User: My target is an XRE family transcriptional regulator from Gammaproteobacteria, possibly just one domain of it: MEFGDHIRRLRQKRYRVNRRYSIKRVAERIGLDPTDLDRIERNDMPPPEEEVIARLARDLGEDLDVLLALAGEMASDVRQTITRRPILFSELIRGLGDLPDKKLTLLVRKVRNSSV

The starting design is a 94-residue minibinder: SKLEKKKAKLEKKIAKVMAKSTKLYNAFGKVTKKFNKLIAAAEEEGDEELAAKLEAQFEKAKEKYFGKGAVLFPIQMELDNKLEAVEEKIAALQ

Co-folded model of the target and the binder:
């Protein structure tokens, strides 16, 4: 699914019950020209920079990491973590890539509990 | 009320324009998926002439769908502005 398609679907779903989610009003709240937001939603422009994507995520109620992944990006803090230990994290992610969601969820919980 | 009837008419027009936009973007999504698959296959075969031809055809399709979307956007904006004005008038009476 393209970034623009996801943003468009989220915004239009909200607009059907709340007129504050018009292209104009969303663009104003996130600091974009309404024409630019329309073009992004139509996949005629690339996704915006991370700061704007974060404002979109908050405004539309979507997870920031989901939107960044659709934009072909990763949060700066996650990238920095990976960059410090690239071989280790590459091996870890490749090893995790085939696991079922249920098993991944258990591993995430285990990591959180060990760190806290 | 007369303003509430005008609001309802604008909401129906907006729903129709949004449905047209959704249909257009879904159709272009299918076209994009098809061209990405064909271009990737040509590149895997090392057929640079075919890949370039497919990319040119895809750009032409993008121009067609972009033009259709660009026509719908000012229509959507005009309807959104009219609805906002009607809602402001309704709020002022309350």
């Amino acid at each position: 699914m393209e970034f623009g398609d996801h943003i468009r679907r989220l915004r239009q779903k909200r607009y059907r019950v709340n007129r504050r989610y018009s292209i104009k009003r969303v663009a104003e709240r996130i600091g974009l020209d309404p024409t630019d937001l329309d073009r992004i939603e139509r996949n005629d422009m690339p996704p915006p920079e991370e700061e704007v994507i974060a404002r979109l995520a908050r405004d539309l109620g979507e997870d920031l990491d989901v939107l960044l992944a659709l934009a072909g990006e990763m949060a700066s803090d996650v990238r920095q973590t990976i960059t410090r230990r690239p071989i280790l994290f590459s091996e870890l992610i490749r090893g995790l890539g085939d696991l079922p969601d249920k098993k991944l969820t258990l591993l995430v919980r285990k990591v959180r509990n060990s760190s806290v | 009320s007369k303003l509430e009837k005008k609001k309802a008419k604008l909401e129906k027009k907006i729903a129709k324009v949004m449905a047209k936009s959704t249909k257009l973007y879904n159709a272009f999504g299918k076209v994009t998926k098809k061209f990405n698959k064909l271009i990737a296959a040509a590149e895997e075969e090392g057929d640079e002439e075919l890949a370039a031809k497919l990319e040119a055809q895809f750009e032409k399709a993008k121009e067609k769908y972009f033009g259709k979307g660009a026509v719908l956007f000012p229509i959507q904006m005009e309807l959104d502005n009219k609805l906002e004005a009607v809602e402001e008038k309704i709020a002022a009476l309350q």

How does it sit?

Model: Two binder helices lie against the target. On the first, Ile14 and Met18 rest against target Tyr15, and Tyr25 against target Arg8 and Arg42. On the second, Phe73 covers target Ile23, Pro34, Thr35 and Asp38, while Glu84 forms salt bridges with target Lys24 and Arg25. All structures and binding effects here are computed predictions, not measurements.

User: What do T22N and M77Y do together?

Model: Predicted affinity rises, and this mutant becomes the current lead. Binder Thr22 only grazed target Gln12, whereas asparagine's amide hydrogen-bonds to both Gln12 and Arg8. Binder Tyr77 keeps methionine's contact with target Lys24 and extends its ring to Pro34. Either mutation could be responsible.

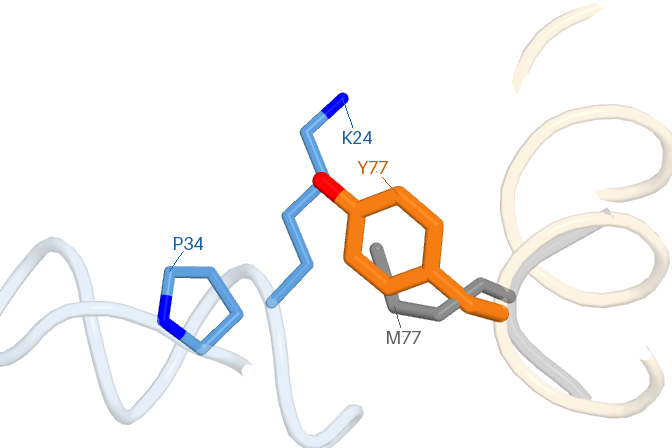
M77Y beside target Lys24 and Pro34, with the old side chain gray, the new one orange and target residues blue. Only one of the repeated predictions is pictured each time, with dashes for its possible hydrogen bonds; the text goes by what most predictions agree on, which may be fewer bonds.

User: What about N22L, D80K and E87W?

Model: Predicted affinity falls sharply, and the binder has no reliable placement. Leucine cannot make binder Asn22's hydrogen bonds. Lysine reverses the charge of binder Asp80, which hydrogen-bonded to target Tyr15, and tryptophan replaces an acid near target Arg19. Their effects cannot be separated.

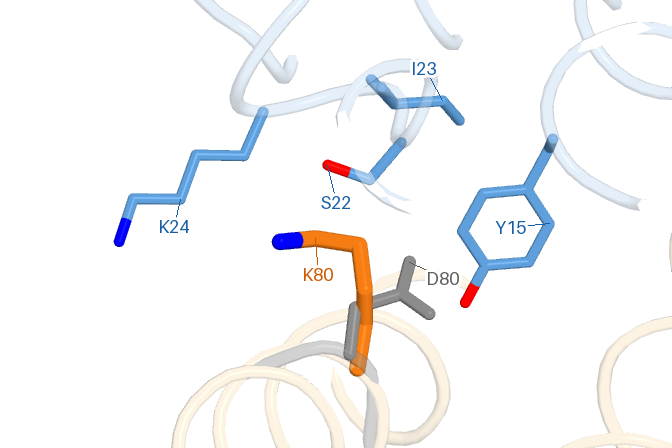
D80K overlaid on the earlier pose, with target Tyr15, Ser22, Ile23 and Lys24.

User: And E11Q, Y25L and N81F?

Model: There is a large fall in predicted affinity, with no dependable pose. Binder Glu11 had a salt bridge to target Arg19, Tyr25 lay against target Arg8 and Arg42, and Asn81 hydrogen-bonded to target Lys24. All three replacements remove a charge or polar group facing basic residues, which may explain it.

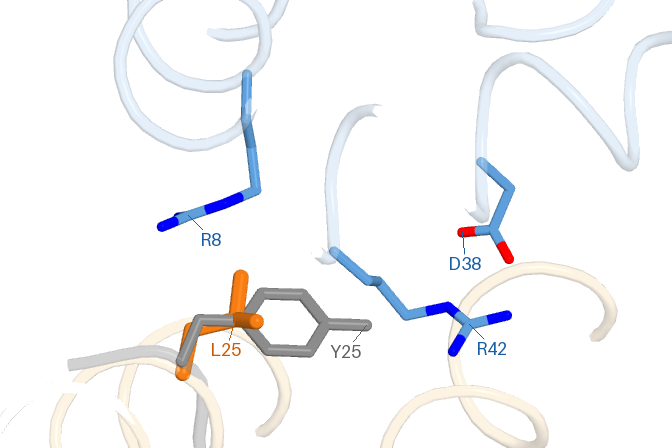
Y25L overlaid on the earlier pose, with target Arg8, Asp38 and Arg42.

User: What does N81Y do alone?

Model: Predicted affinity falls steeply. Binder Asn81's hydrogen bond to target Lys24 disappears, and tyrosine finds no lasting contact. Binder Asp80 also loses touch with target Ser22. A compact polar group seems to suit this spot better than a ring.

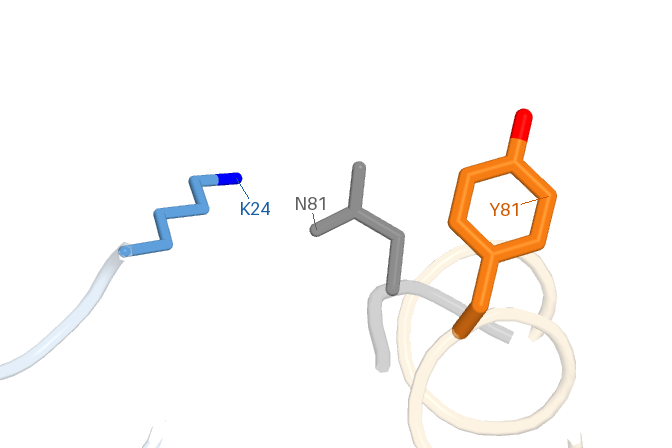
N81Y beside target Lys24.

User: How do N22D, G69A and Y77S fare?

Model: Predicted affinity falls a long way, and the binding geometry becomes uncertain. Aspartate lacks the hydrogen-bond donor of binder Asn22, alanine adds a methyl near target Arg42, and serine gives up the ring that touched target Lys24 and Pro34. Any could contribute.

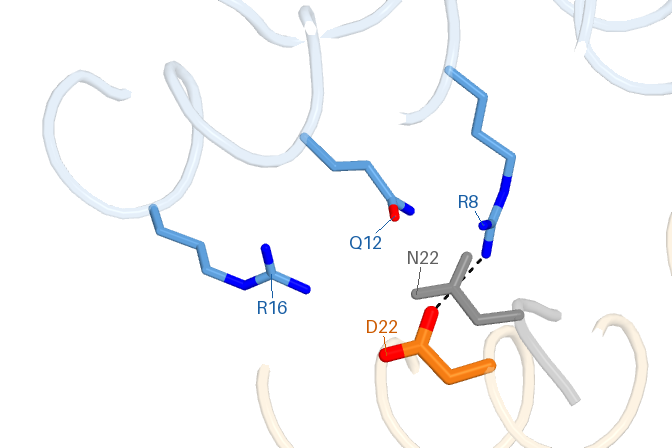
N22D with target Arg8, Gln12 and Arg16.

User: What happens with E84V?

Model: This one mutation makes predicted affinity fall sharply, leaving no trustworthy pose. Binder Glu84 paired with both target Lys24 and Arg25. Valine is short and uncharged, so it can make neither salt bridge, and it is also less suited to a helix. The charge pairing probably anchors this part of the binder.

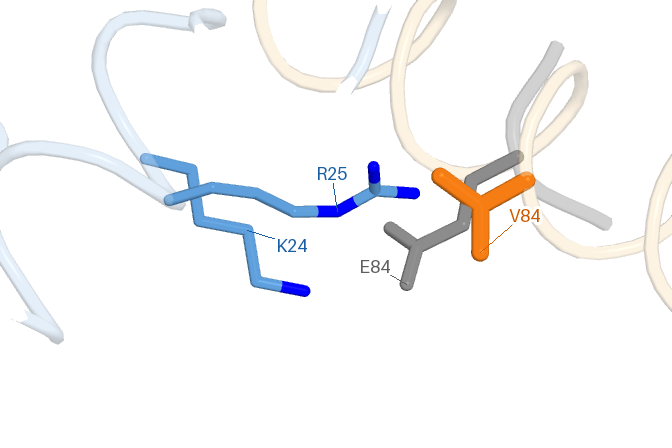
E84V with target Lys24 and Arg25.

User: And F66Y with D80S?

Model: Predicted affinity falls. Binder Phe66 touched target Asn43 and Asp44, with a backbone hydrogen bond to Arg42. Tyrosine keeps the packing but bonds to the Asn43 backbone instead. Binder Ser80 only brushes target Tyr15, losing aspartate's hydrogen bond and its contact with target Ser22. A new salt bridge from binder Glu87 to target Arg19 apparently does not compensate.

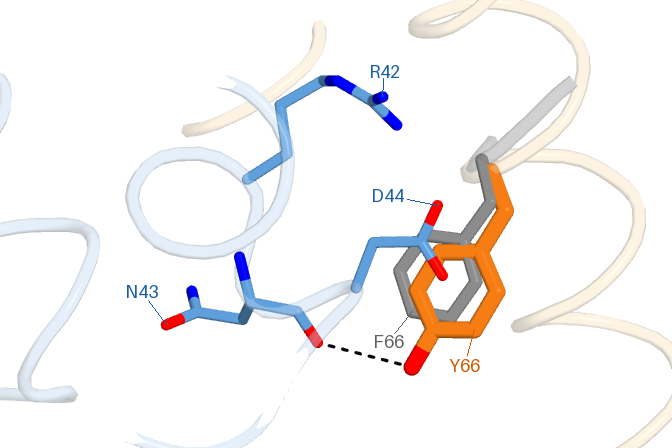
F66Y with target Arg42, Asn43 and Asp44.

User: What does F73E do?

Model: The fall in predicted affinity is large, and the binder cannot be placed with confidence. Its Phe73 covered target Ile23, Pro34, Thr35 and Asp38. Glutamate removes that broad nonpolar face and would put a charge on a partly hydrophobic patch, a likely poor match.

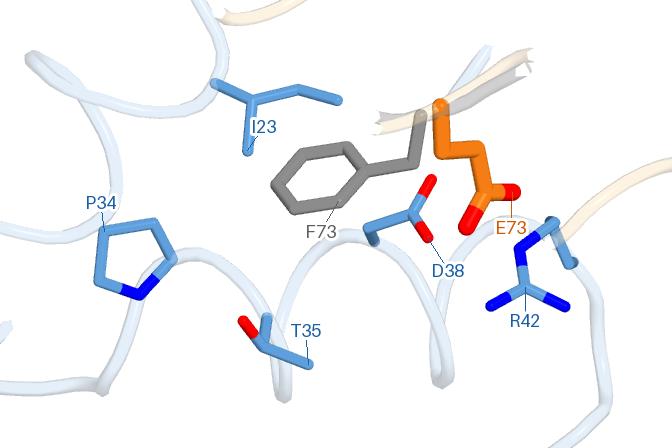
F73E overlaid on the earlier pose, with target Ile23, Pro34, Thr35, Asp38 and Arg42.

User: What about the opposite charge, F73K, together with A70G?

Model: Again predicted affinity falls heavily, without a dependable pose. Lysine could in principle pair with target Asp38, but it cannot reproduce the ring's packing. Binder Ala70 hardly reached target Arg42, yet glycine may loosen the helix, so lysine cannot be singled out.

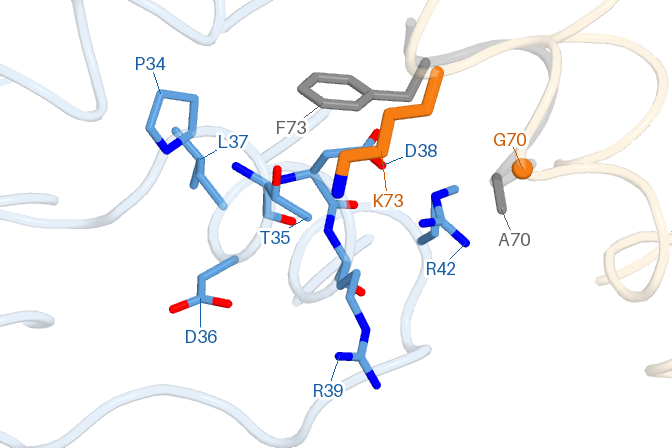
F73K and A70G overlaid on the earlier pose, with target Pro34 through Arg39 and Arg42.

User: How does Y25W do?

Model: Predicted affinity falls. Binder Tyr25 touched target Arg8 and Arg42, but tryptophan keeps only Arg42. Farther away, binder Asn81 loses its hydrogen bond to target Lys24, suggesting that the bulkier ring shifts how the binder sits.

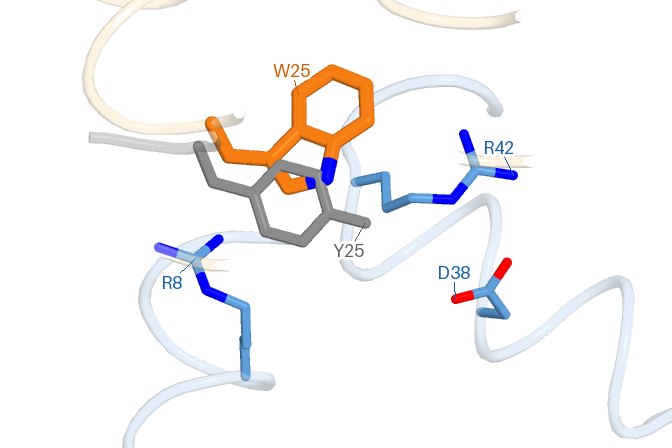
Y25W with target Arg8, Asp38 and Arg42.

User: And Y77E with E87N?

Model: Predicted affinity falls markedly, and no pose is convincing. Binder Glu87 made only a glancing contact with target Arg19, while Tyr77 lay against target Lys24 and Pro34. Losing the ring is the likelier cause, even with an acid offered to Lys24, but neither mutation is isolated.

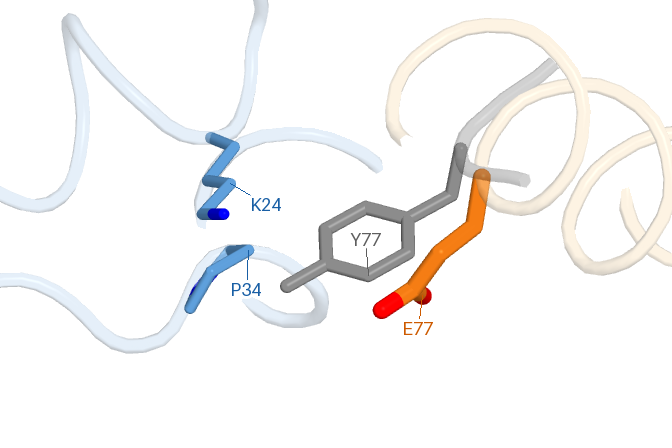
Y77E overlaid on the earlier pose, with target Lys24 and Pro34.

User: What does Y25Q do?

Model: Predicted affinity rises, making this mutant the current lead, with T22N and M77Y retained. Binder Gln25 keeps tyrosine's contacts with target Arg8 and Arg42 and adds a hydrogen bond to the Arg42 backbone, although binder Phe66 loses its own bond to that residue. A slim, flexible amide seems to fit this polar site better than either ring.

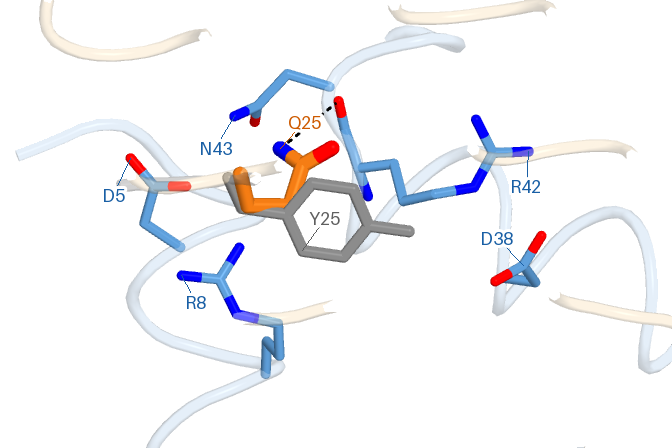
Y25Q with target Asp5, Arg8, Asp38, Arg42 and Asn43.

User: What if F73K is combined with N81Y?

Model: A steep fall in predicted affinity follows, and the binder's position is unresolved. The mutant gives up both binder Phe73's packing around target Pro34 and Asn81's hydrogen bond to target Lys24. N81Y was already costly alone, so this says little about lysine itself.

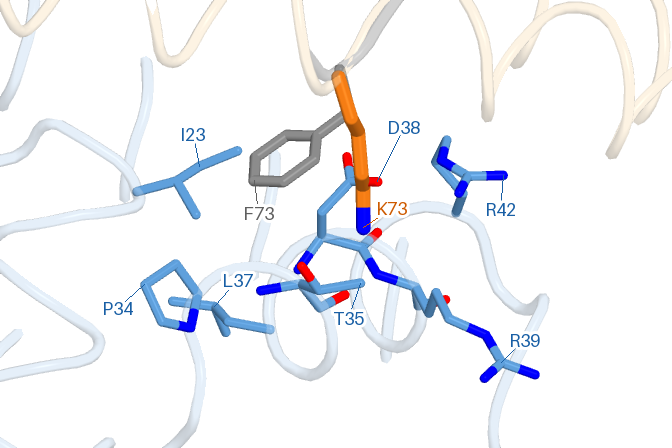
F73K overlaid on the earlier pose, with target Ile23, Pro34, Thr35, Leu37, Asp38, Arg39 and Arg42.

User: How about E55Q, F66N and P74K?

Model: Predicted affinity rises, and all three carry forward into the current lead. Where binder Phe66 simply rested against target Asn43 and Asp44, asparagine hydrogen-bonds to Arg42 and Asp44. Binder positions 55 and 74 make no persistent target contact before or after, though replacing proline may steady the second helix. The credit cannot be divided.

Neighboring contacts rearrange too. Binder Met18 reaches target Arg16, and binder Asn22 lets go of target Arg8. Binder Gln25 trades its Arg8 packing and Arg42 backbone bond for hydrogen bonds to target Asp5, Arg8 and the Glu41 backbone.

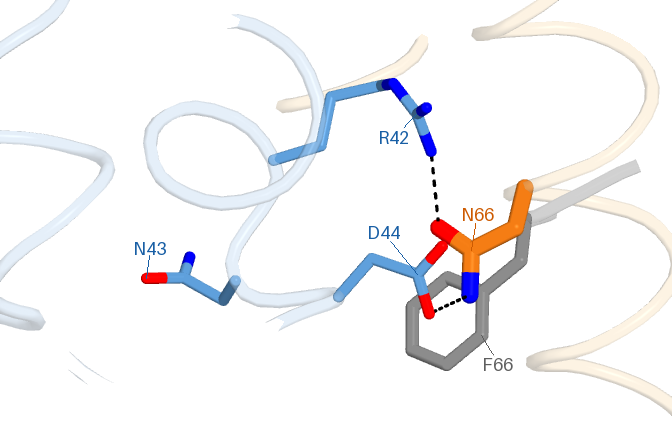
F66N with target Arg42, Asn43 and Asp44.

User: What do Q25R and F73D do?

Model: They make predicted affinity fall sharply, with no reliable pose. Arginine at binder position 25 would replace glutamine's hydrogen-bond network with a positive charge near target Arg8. Aspartate at 73 removes the ring and would sit near target Asp38, a like charge. Both are plausible causes.

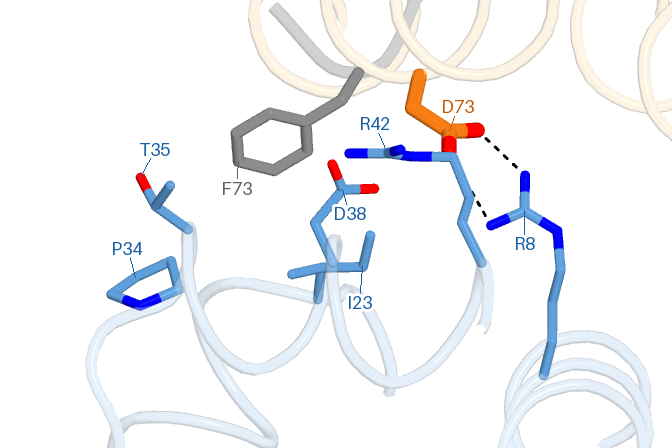
F73D with target Arg8, Ile23, Pro34, Thr35, Asp38 and Arg42.

User: And M18Q with E84P?

Model: Predicted affinity falls greatly, and the docking is again uncertain. Glutamine is more polar than binder Met18, which nestled against target Gln12, Tyr15 and Arg16. Proline removes binder Glu84's salt bridges and may kink the helix. Given E84V, that mutation might suffice, leaving the effect of M18Q unknown.

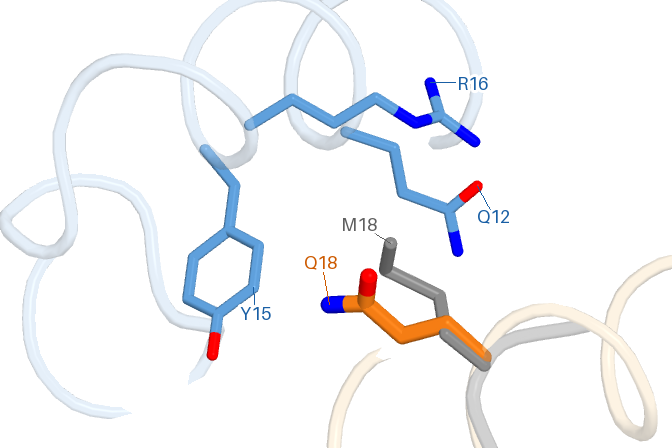
M18Q overlaid on the earlier pose, with target Gln12, Tyr15 and Arg16.

User: Which design is best overall?

Model: The current lead, carrying T22N, Y25Q, E55Q, F66N, P74K and M77Y. Its predicted affinity is far above the starting design's, and its interface is modelled with confidence.

Its sequence is: SKLEKKKAKLEKKIAKVMAKSNKLQNAFGKVTKKFNKLIAAAEEEGDEELAAKLQAQFEKAKEKYNGKGAVLFKIQYELDNKLEAVEEKIAALQ

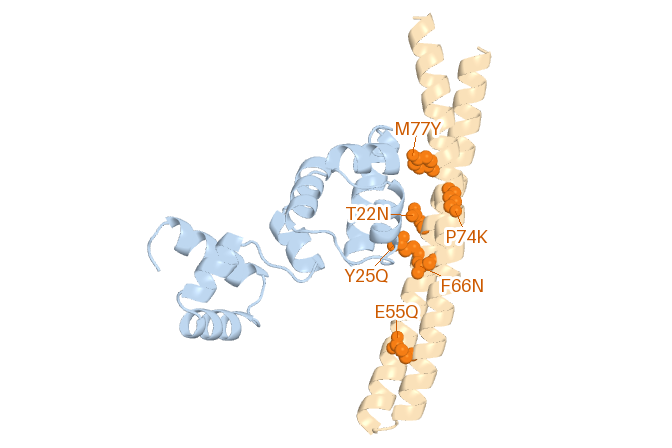
The final complex, with the target pale blue, the binder pale orange and side chains that differ from the start as orange spheres.

User: So what does this target want from a binder?

Model: The predictions favor an aromatic core surrounded by well-matched polar groups. Single mutations give the clearest support for binder Phe73 over target Ile23 and Pro34, Glu84 paired with target Lys24 and Arg25, Asn81 bonded to Lys24, and Gln25 near target Asp5 and Arg8.

Combined mutations suggest, less firmly, binder Tyr77 against target Lys24 and Pro34, Asn22 facing target Gln12, Asn66 beside target Arg42 and Asp44, and Asp80 bonded to target Tyr15. The modelled interface also uses nonpolar binder Ile14 and Met18 against Tyr15, Glu11 and Leu83 at target Arg19, and Tyr65 at target Arg42.

The predictions argue against a charge at binder position 73, removing the acid at 84, and bulky rings at 25 or 81.